A binder for this site on Immunity protein 50, from Actinomycetes, had to satisfy two kinds of chemistry at once. Helices and strands offered hydrophobic side chains to be covered, while the neighbouring loops carried charges and backbone groups that would need new partners if water were displaced. The binder was a nanobody, numbered here sequentially along its chain.

Target sequence (possibly one domain of the protein): MSEQGWRELTPETIPALLSVVECGDGCIRELTLRSTYGPDAAQSASVVIDVQHASEPGWVQLTIELRGLVHRKIVDIDTFSWVMLDQPQVVRDEAGLLHLDLDPTGEIRTPADMTQHSHVYLAARQLRWRLDPLPAS

Starting nanobody: QVQLVESGGGLVQSGDSLRLSCTASGRSSSIIPMGWYRQAPGKRRELVADIYSTGVTYYADSVKGRFTISRDNTKDTVYLQMNSLKPEDTAVYYCNALWFADAADYWGKGTQVTVSS

Predicted structure:
Amino acid sequence: MSEQGWRELTPETIPALLSVVECGDGCIRELTLRSTYGPDAAQSASVVIDVQHASEPGWVQLTIELRGLVHRKIVDIDTFSWVMLDQPQVVRDEAGLLHLDLDPTGEIRTPADMTQHSHVYLAARQLRWRLDPLPAS
Amino acid sequence: QVQLVESGGGLVQSGDSLRLSCTASGRSSSIIPMGWYRQAPGKRRELVADIYSTGVTYYADSVKGRFTISRDNTKDTVYLQMNSLKPEDTAVYYCNALWFADAADYWGKGTQVTVSS
């Protein structure tokens, strides 16, 4: 159970993942921000998304874990939908920070564009992903 | 039934090479990444290398330049060529595959690699 394989999510690996999962029309089910205090203080996040198989019938849950969280922008207003319109994007900046846009419009965004235009944007030192079956009903 | 069958482990000397292989069987649905994890005594299992069905690869920093992963999609077989082996590469090596339809990781039983000085 706890031995599920976490895999690195980077600009180089995400296209391979997205060739088999379709996040368009997917629903962000959970977005969790976590802070710890004390000598090992750290910020992290996790996002759970119901996504479709790109080429097979069925739904799965994609979990993205963000470790070493540095930036977060979450704008939940009446007109914003937690249903994704397109595939998420990951961009690495010059400092090696990974920028994740969960509110993409199809065009590749810079981190500055994500900051300005995305409703769900997170940046962290490491991103990882895993898949899980949907919970039984 | 899903099976992952590993081979190629053994005892070798520092500087030697080994080639591991792993064949997946039991389901015809997409296998997204296949790869290798390793676990030394008293340590957590760590990702060594994986390869996606598209050919995209990932390597842990500790093995870059020495290890090469490759995949034969026609047989659902992954290979790990391990060159310039060091004593710190000593571990049980586990094959891993993610069957997309199940959203489940599957693991081999592991194969021991021991590198003596």

Nothing was assayed, and every structure and effect on binding below came from a model's prediction. Each variant was compared with the parent sequence, meaning the best design up to that point. Swaps always refer to the nanobody, and residues of the other chain are marked as the target's.

The first swap was D50->S in CDR2, where the aspartate only grazed target R7. The variant scored far below the parent sequence, and the model could not place it reliably on the target. So faint a contact did not explain the drop, although removing a negative charge near an arginine may have contributed.

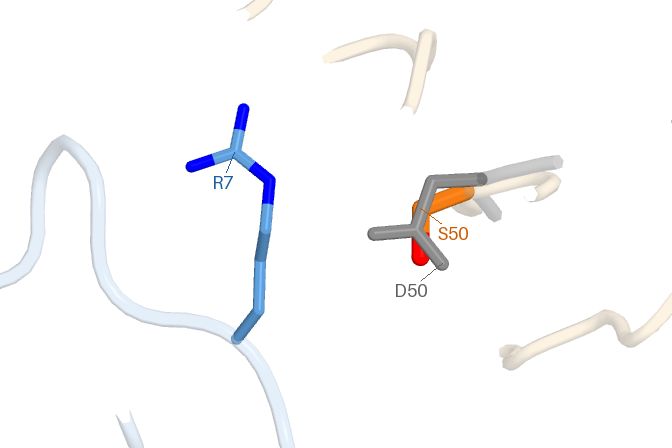
D50->S beside target R7, with the old side chain in gray, the new one in orange and target residues in blue. The close-ups each come from a single predicted structure, whose polar contacts are dashed; some don't hold up in repeat predictions, and the text doesn't count them.

D105->Q, in CDR3, replaced an aspartate that formed a salt bridge with target R7. This variant was expected to be a stronger binder and became the parent sequence. Q105 lay against target G5 and hydrogen-bonded to its backbone. Binder Y37 also gained contact with that glycine, binder L98 lost contact with the arginine, and binder D50 took over the salt bridge. The arginine thus kept an acidic partner while the glutamine secured more of the loop, which probably accounted for the gain.

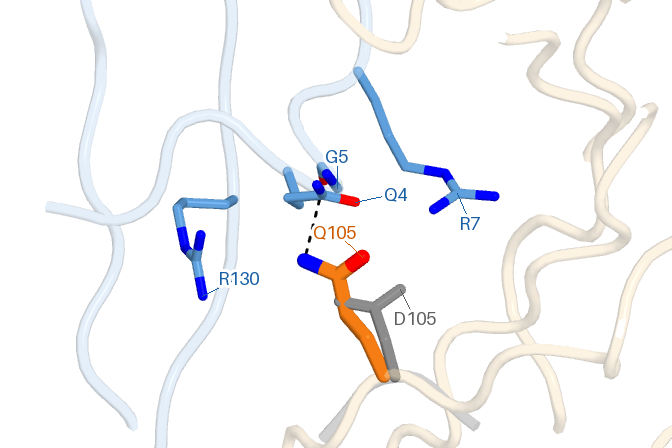
D105->Q with target Q4, G5, R7 and R130.

Next came G35->R in CDR1 together with F100->I in CDR3. The glycine had been at the edge of contact with target R7, and the phenylalanine had rested against target V20, V21, H53 and L131. The pair scored far below the parent sequence, with no dependable binding geometry. A bulky positive side chain near the target's arginine was a plausible cause, but the two swaps could not be judged separately.

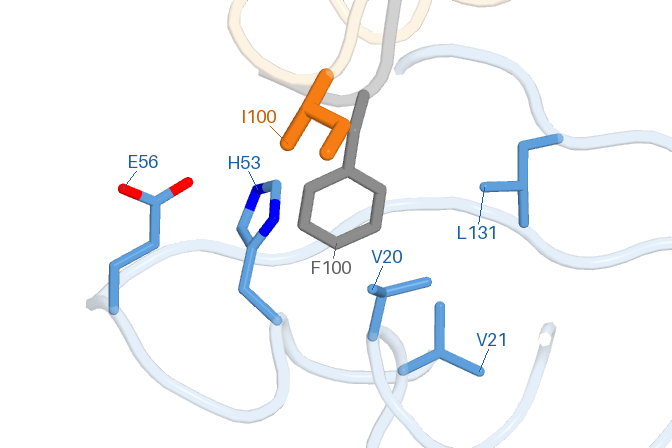
F100->I near target V20, V21, H53, E56 and L131, with the variant laid onto the earlier design's pose.

N96->L changed a CDR3 asparagine that hydrogen-bonded to target R7. A much weaker binder was predicted, and its placement was uncertain. Leucine is close to asparagine in size but cannot accept a hydrogen bond, so the swap likely left part of the arginine's charged group facing hydrocarbon.

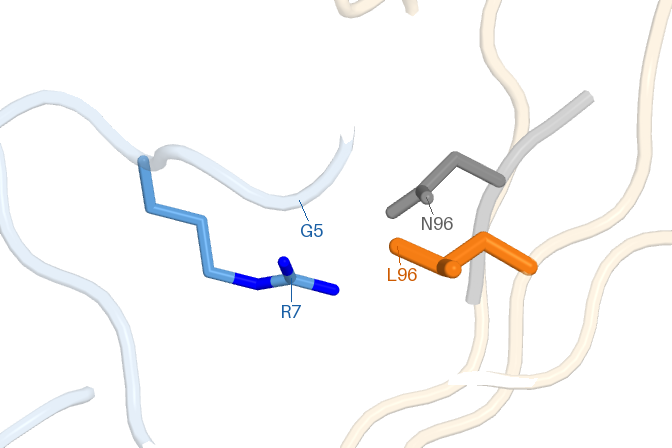
N96->L with target G5 and R7.

D50->S was then tried in the Q105 background, where the aspartate lay against target R7 and formed the salt bridge. It scored far below the parent sequence, and no reliable complex emerged. Here the chemistry was easier to read: a short, neutral serine could presumably replace neither the reach nor the charge of the carboxylate.

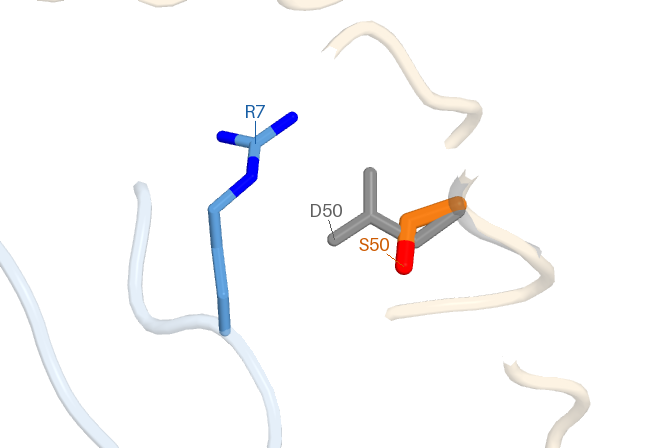
D50->S and target R7, with the variant superimposed on the earlier design's pose.

In CDR3, A103->T enlarged an alanine nestled among target V60, L131, D132 and P133. The variant was expected to be a weaker binder. Threonine touched the same residues, while framework R45 of the binder lost its contact with target Q4. The added branch found no new partner and may have nudged the nanobody out of its best fit.

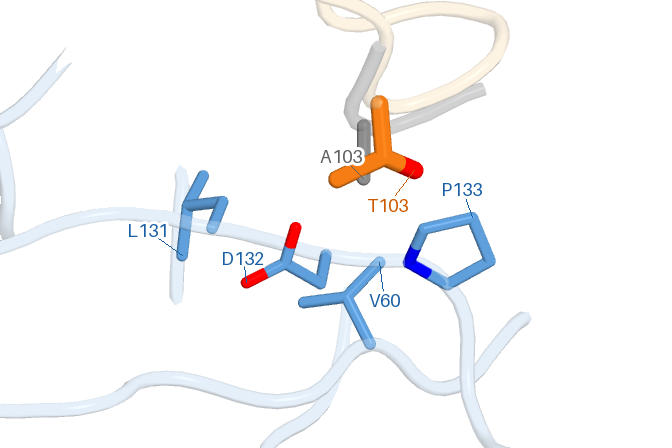
A103->T among target V60, L131, D132 and P133.

V56->F put an aromatic ring in place of a CDR2 valine that leaned on T13, in a target helix. The score fell far below that of the parent sequence, and the model found no trustworthy arrangement of the chains. The ring may have been too large for a position so near the helix.

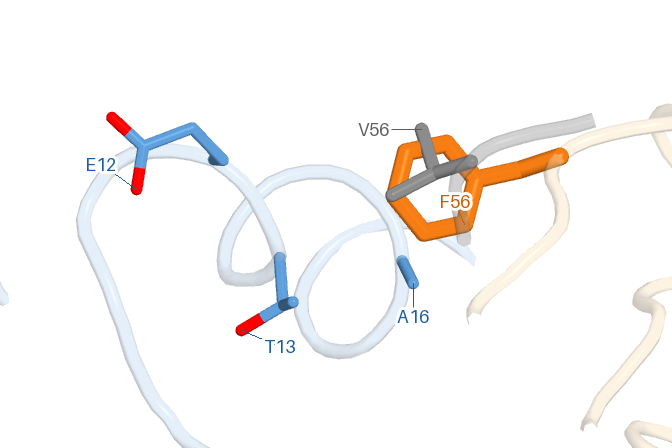
V56->F near target E12, T13 and A16.

V56->A shortened the same valine, the one touching target T13. This too was expected to be a much weaker binder, with an unresolved binding mode. Alanine probably gave up the contact with the helix. Taken with the phenylalanine, it suggested that the position needed a particular size as well as hydrophobic character.

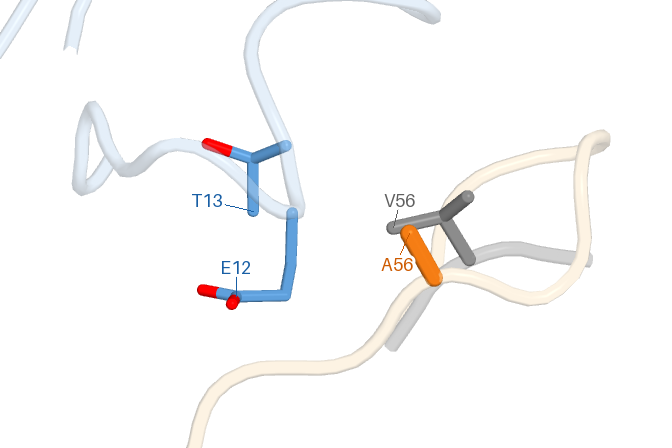
V56->A beside target E12 and T13.

With D50->P, the aspartate paired with target R7 was exchanged for proline. The variant scored far below the parent sequence and could not be docked with any certainty. Proline can distort a strand, but serine had also fared badly here, so loss of the carboxylate was the simplest shared explanation.

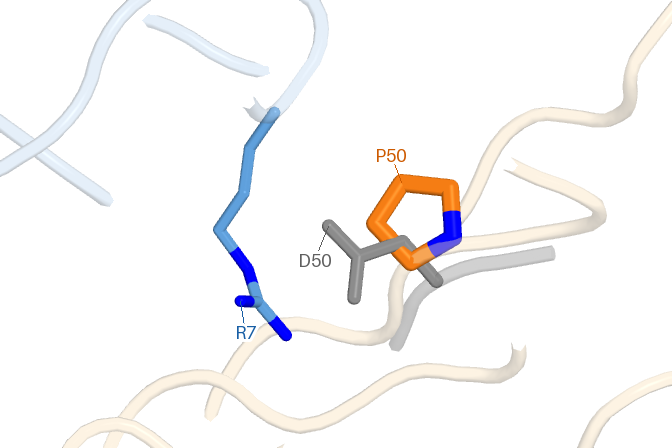
D50->P and target R7, with the variant overlaid on the earlier design's pose.

G35->M added a long, uncharged side chain at the glycine that just reached target R7. The prediction was for a far weaker binder, without a well-defined position on the target. Methionine probably intruded on space that the arginine needed. Bulk at this position might therefore have been enough to explain the earlier variant containing G35->R, whatever its charge or its second swap did.

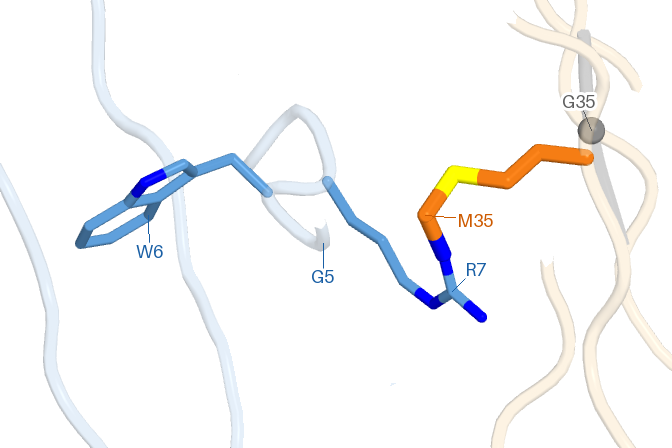
G35->M near target G5, W6 and R7.

Y52->L in CDR2 was combined with A101->Q in CDR3. The tyrosine had covered target T13, A16 and W129 and hydrogen-bonded to that tryptophan, whereas the alanine only brushed target H53. Together they scored far below the parent sequence, and the predicted complex was unreliable. Losing the tyrosine's ring and hydroxyl seemed the likelier cause, though the glutamine could not be ruled out.

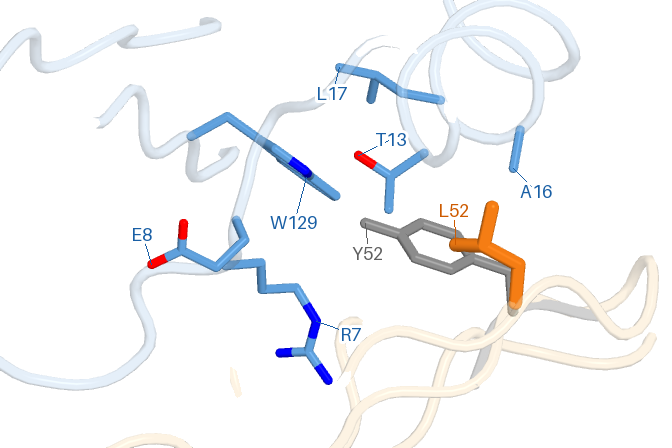
Y52->L with target R7, E8, T13, A16, L17 and W129, the variant laid onto the earlier design's pose.

P33->V replaced a CDR1 proline that sat against target R7 and W129. The variant scored above the parent sequence and took its place, carrying Q105 with it. Valine kept the arginine contact and lost the one with the tryptophan, so the contacts did not account for the gain. Freeing the backbone from the proline ring may have let CDR1 settle more comfortably.

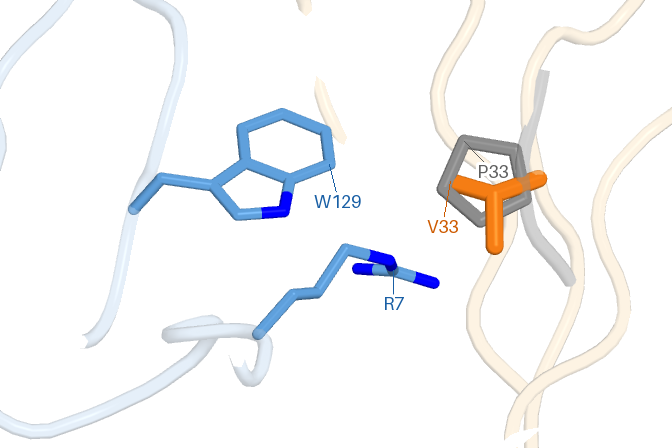
P33->V with target R7 and W129.

F100->D introduced a charge at the CDR3 phenylalanine, which in this parent sequence touched target V20 and H53. It scored about level with the parent sequence and was not kept. The aspartate made only glancing contact with target V20, H53 and E56, while binder V56 gained contact with target E12. The ring apparently contributed less than its size suggested, which also pointed toward position 35 as the main problem in the variant containing F100->I.

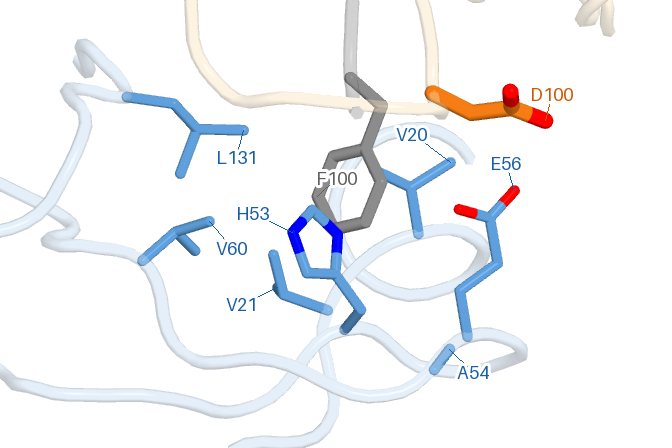
F100->D near target V20, V21, H53, A54, E56, V60 and L131.

Another variant paired I32->L in CDR1 with D102->S in CDR3. The isoleucine had rested on target V20, and the aspartate had skimmed target P133. The combination was expected to be a stronger binder, and both swaps entered the parent sequence. Each new residue kept its predecessor's contact, and the backbone of binder A101 gained a hydrogen bond to target H53. A small adjustment of CDR3 may have helped, but neither swap could be credited alone.

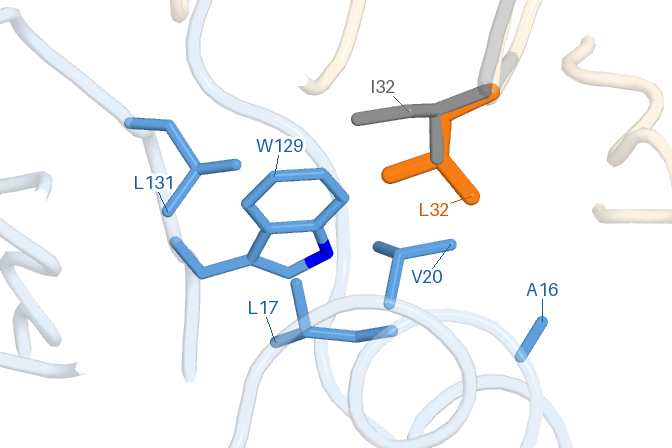
I32->L with target A16, L17, V20, W129 and L131.

M34->E placed an acid in CDR1, at a methionine that scarcely met target R7. Predicted binding was essentially unchanged, and the methionine stayed. The glutamate was just as marginal and formed no salt bridge, although binder V33 gained contact with target W129. This side chain usually points into a nanobody's core, so its charge was probably not directed at the arginine.

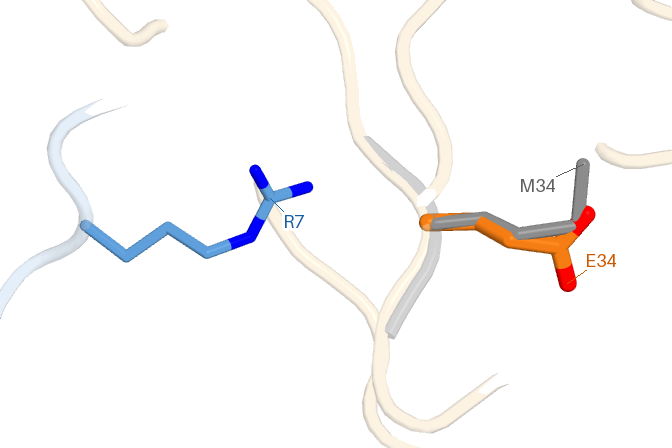
M34->E and target R7.

V56->L lengthened the valine on target T13 by one carbon. The variant scored below the parent sequence, though less severely than the phenylalanine and alanine variants had against theirs. Leucine retained that contact and also reached target E12. Extra hydrocarbon beside a glutamate presumably offered little, and the compact, branched valine appeared to fit the helix best of the residues tried.

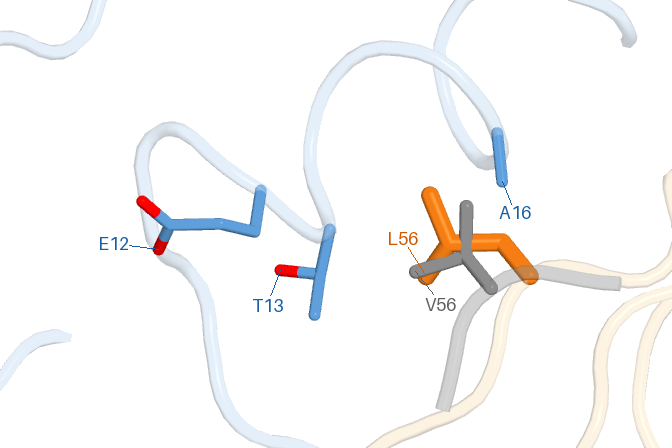
V56->L beside target E12, T13 and A16.

Y52->W enlarged the tyrosine that spanned target T13, A16 and W129 and hydrogen-bonded to the last of these. A far weaker binder was expected. The nanobody shifted, and the tryptophan lay against target A16, L17, V20 and W129 without that hydrogen bond. Binder V56 gained target A16, and binder F100 gained target V21 and Q52. However, binder V33 lost target R7, and binder Y37 lost both its contact with target G5 and its hydrogen bond to the backbone of target W6. The larger ring seemed to have won hydrophobic contact at the cost of the grip on the N-terminal loop.

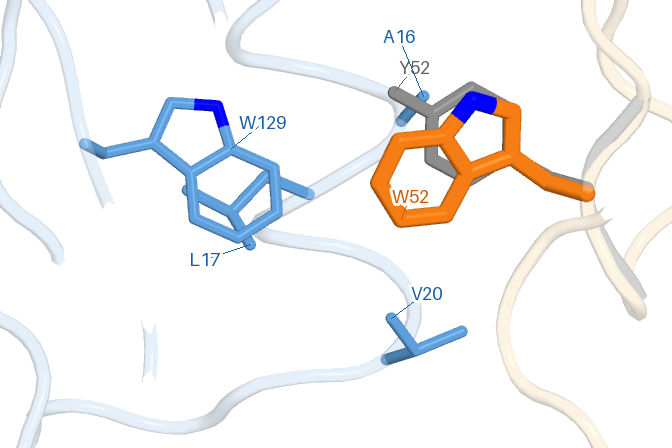
Y52->W with target A16, L17, V20 and W129, the old binder laid onto the new pose.

The best design overall carried I32->L, P33->V, D102->S and D105->Q. It scored far above the starting nanobody, and its interface was predicted with confidence.

Final nanobody: QVQLVESGGGLVQSGDSLRLSCTASGRSSSILVMGWYRQAPGKRRELVADIYSTGVTYYADSVKGRFTISRDNTKDTVYLQMNSLKPEDTAVYYCNALWFASAAQYWGKGTQVTVSS

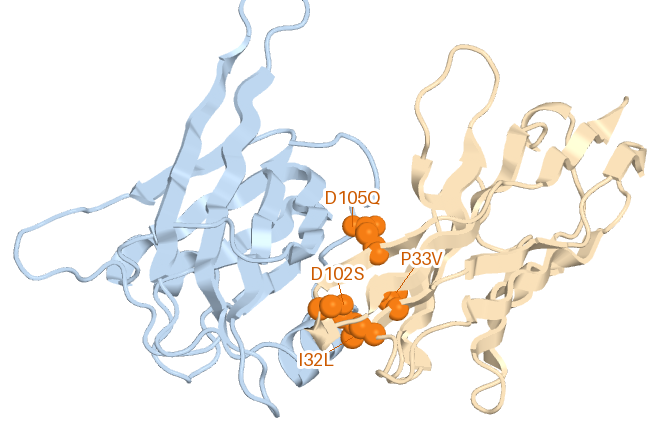
The final complex, with the target in pale blue, the binder in pale orange and side chains that differ from the start as orange spheres.

Above all, the predictions favored a well-matched environment for target R7: an aspartate at binder position 50 for its charge, hydrogen bonds from binder N96 and Y37, nonpolar contact from binder V33 and L47, and room left by glycine at position 35. With D50 available for the salt bridge, position 105 did better as a neutral glutamine beside target G5. Framework R44, R45 and W107 of the binder also met this N-terminal loop, but were never varied.

On the target's helical face and W129, the predictions favored tyrosine at binder position 52 and valine at 56. Alanine was preferred to threonine at 103, against target V60 and L131 through P133. Leucine at 32 and serine at 102 were supported only as a pair, while positions 34 and 100 each tolerated an acid without benefit. The changes to avoid were removing the polar partners of target R7 at binder positions 50 and 96, filling the space at 35, resizing the side chains at 52 and 56, and adding bulk at 103.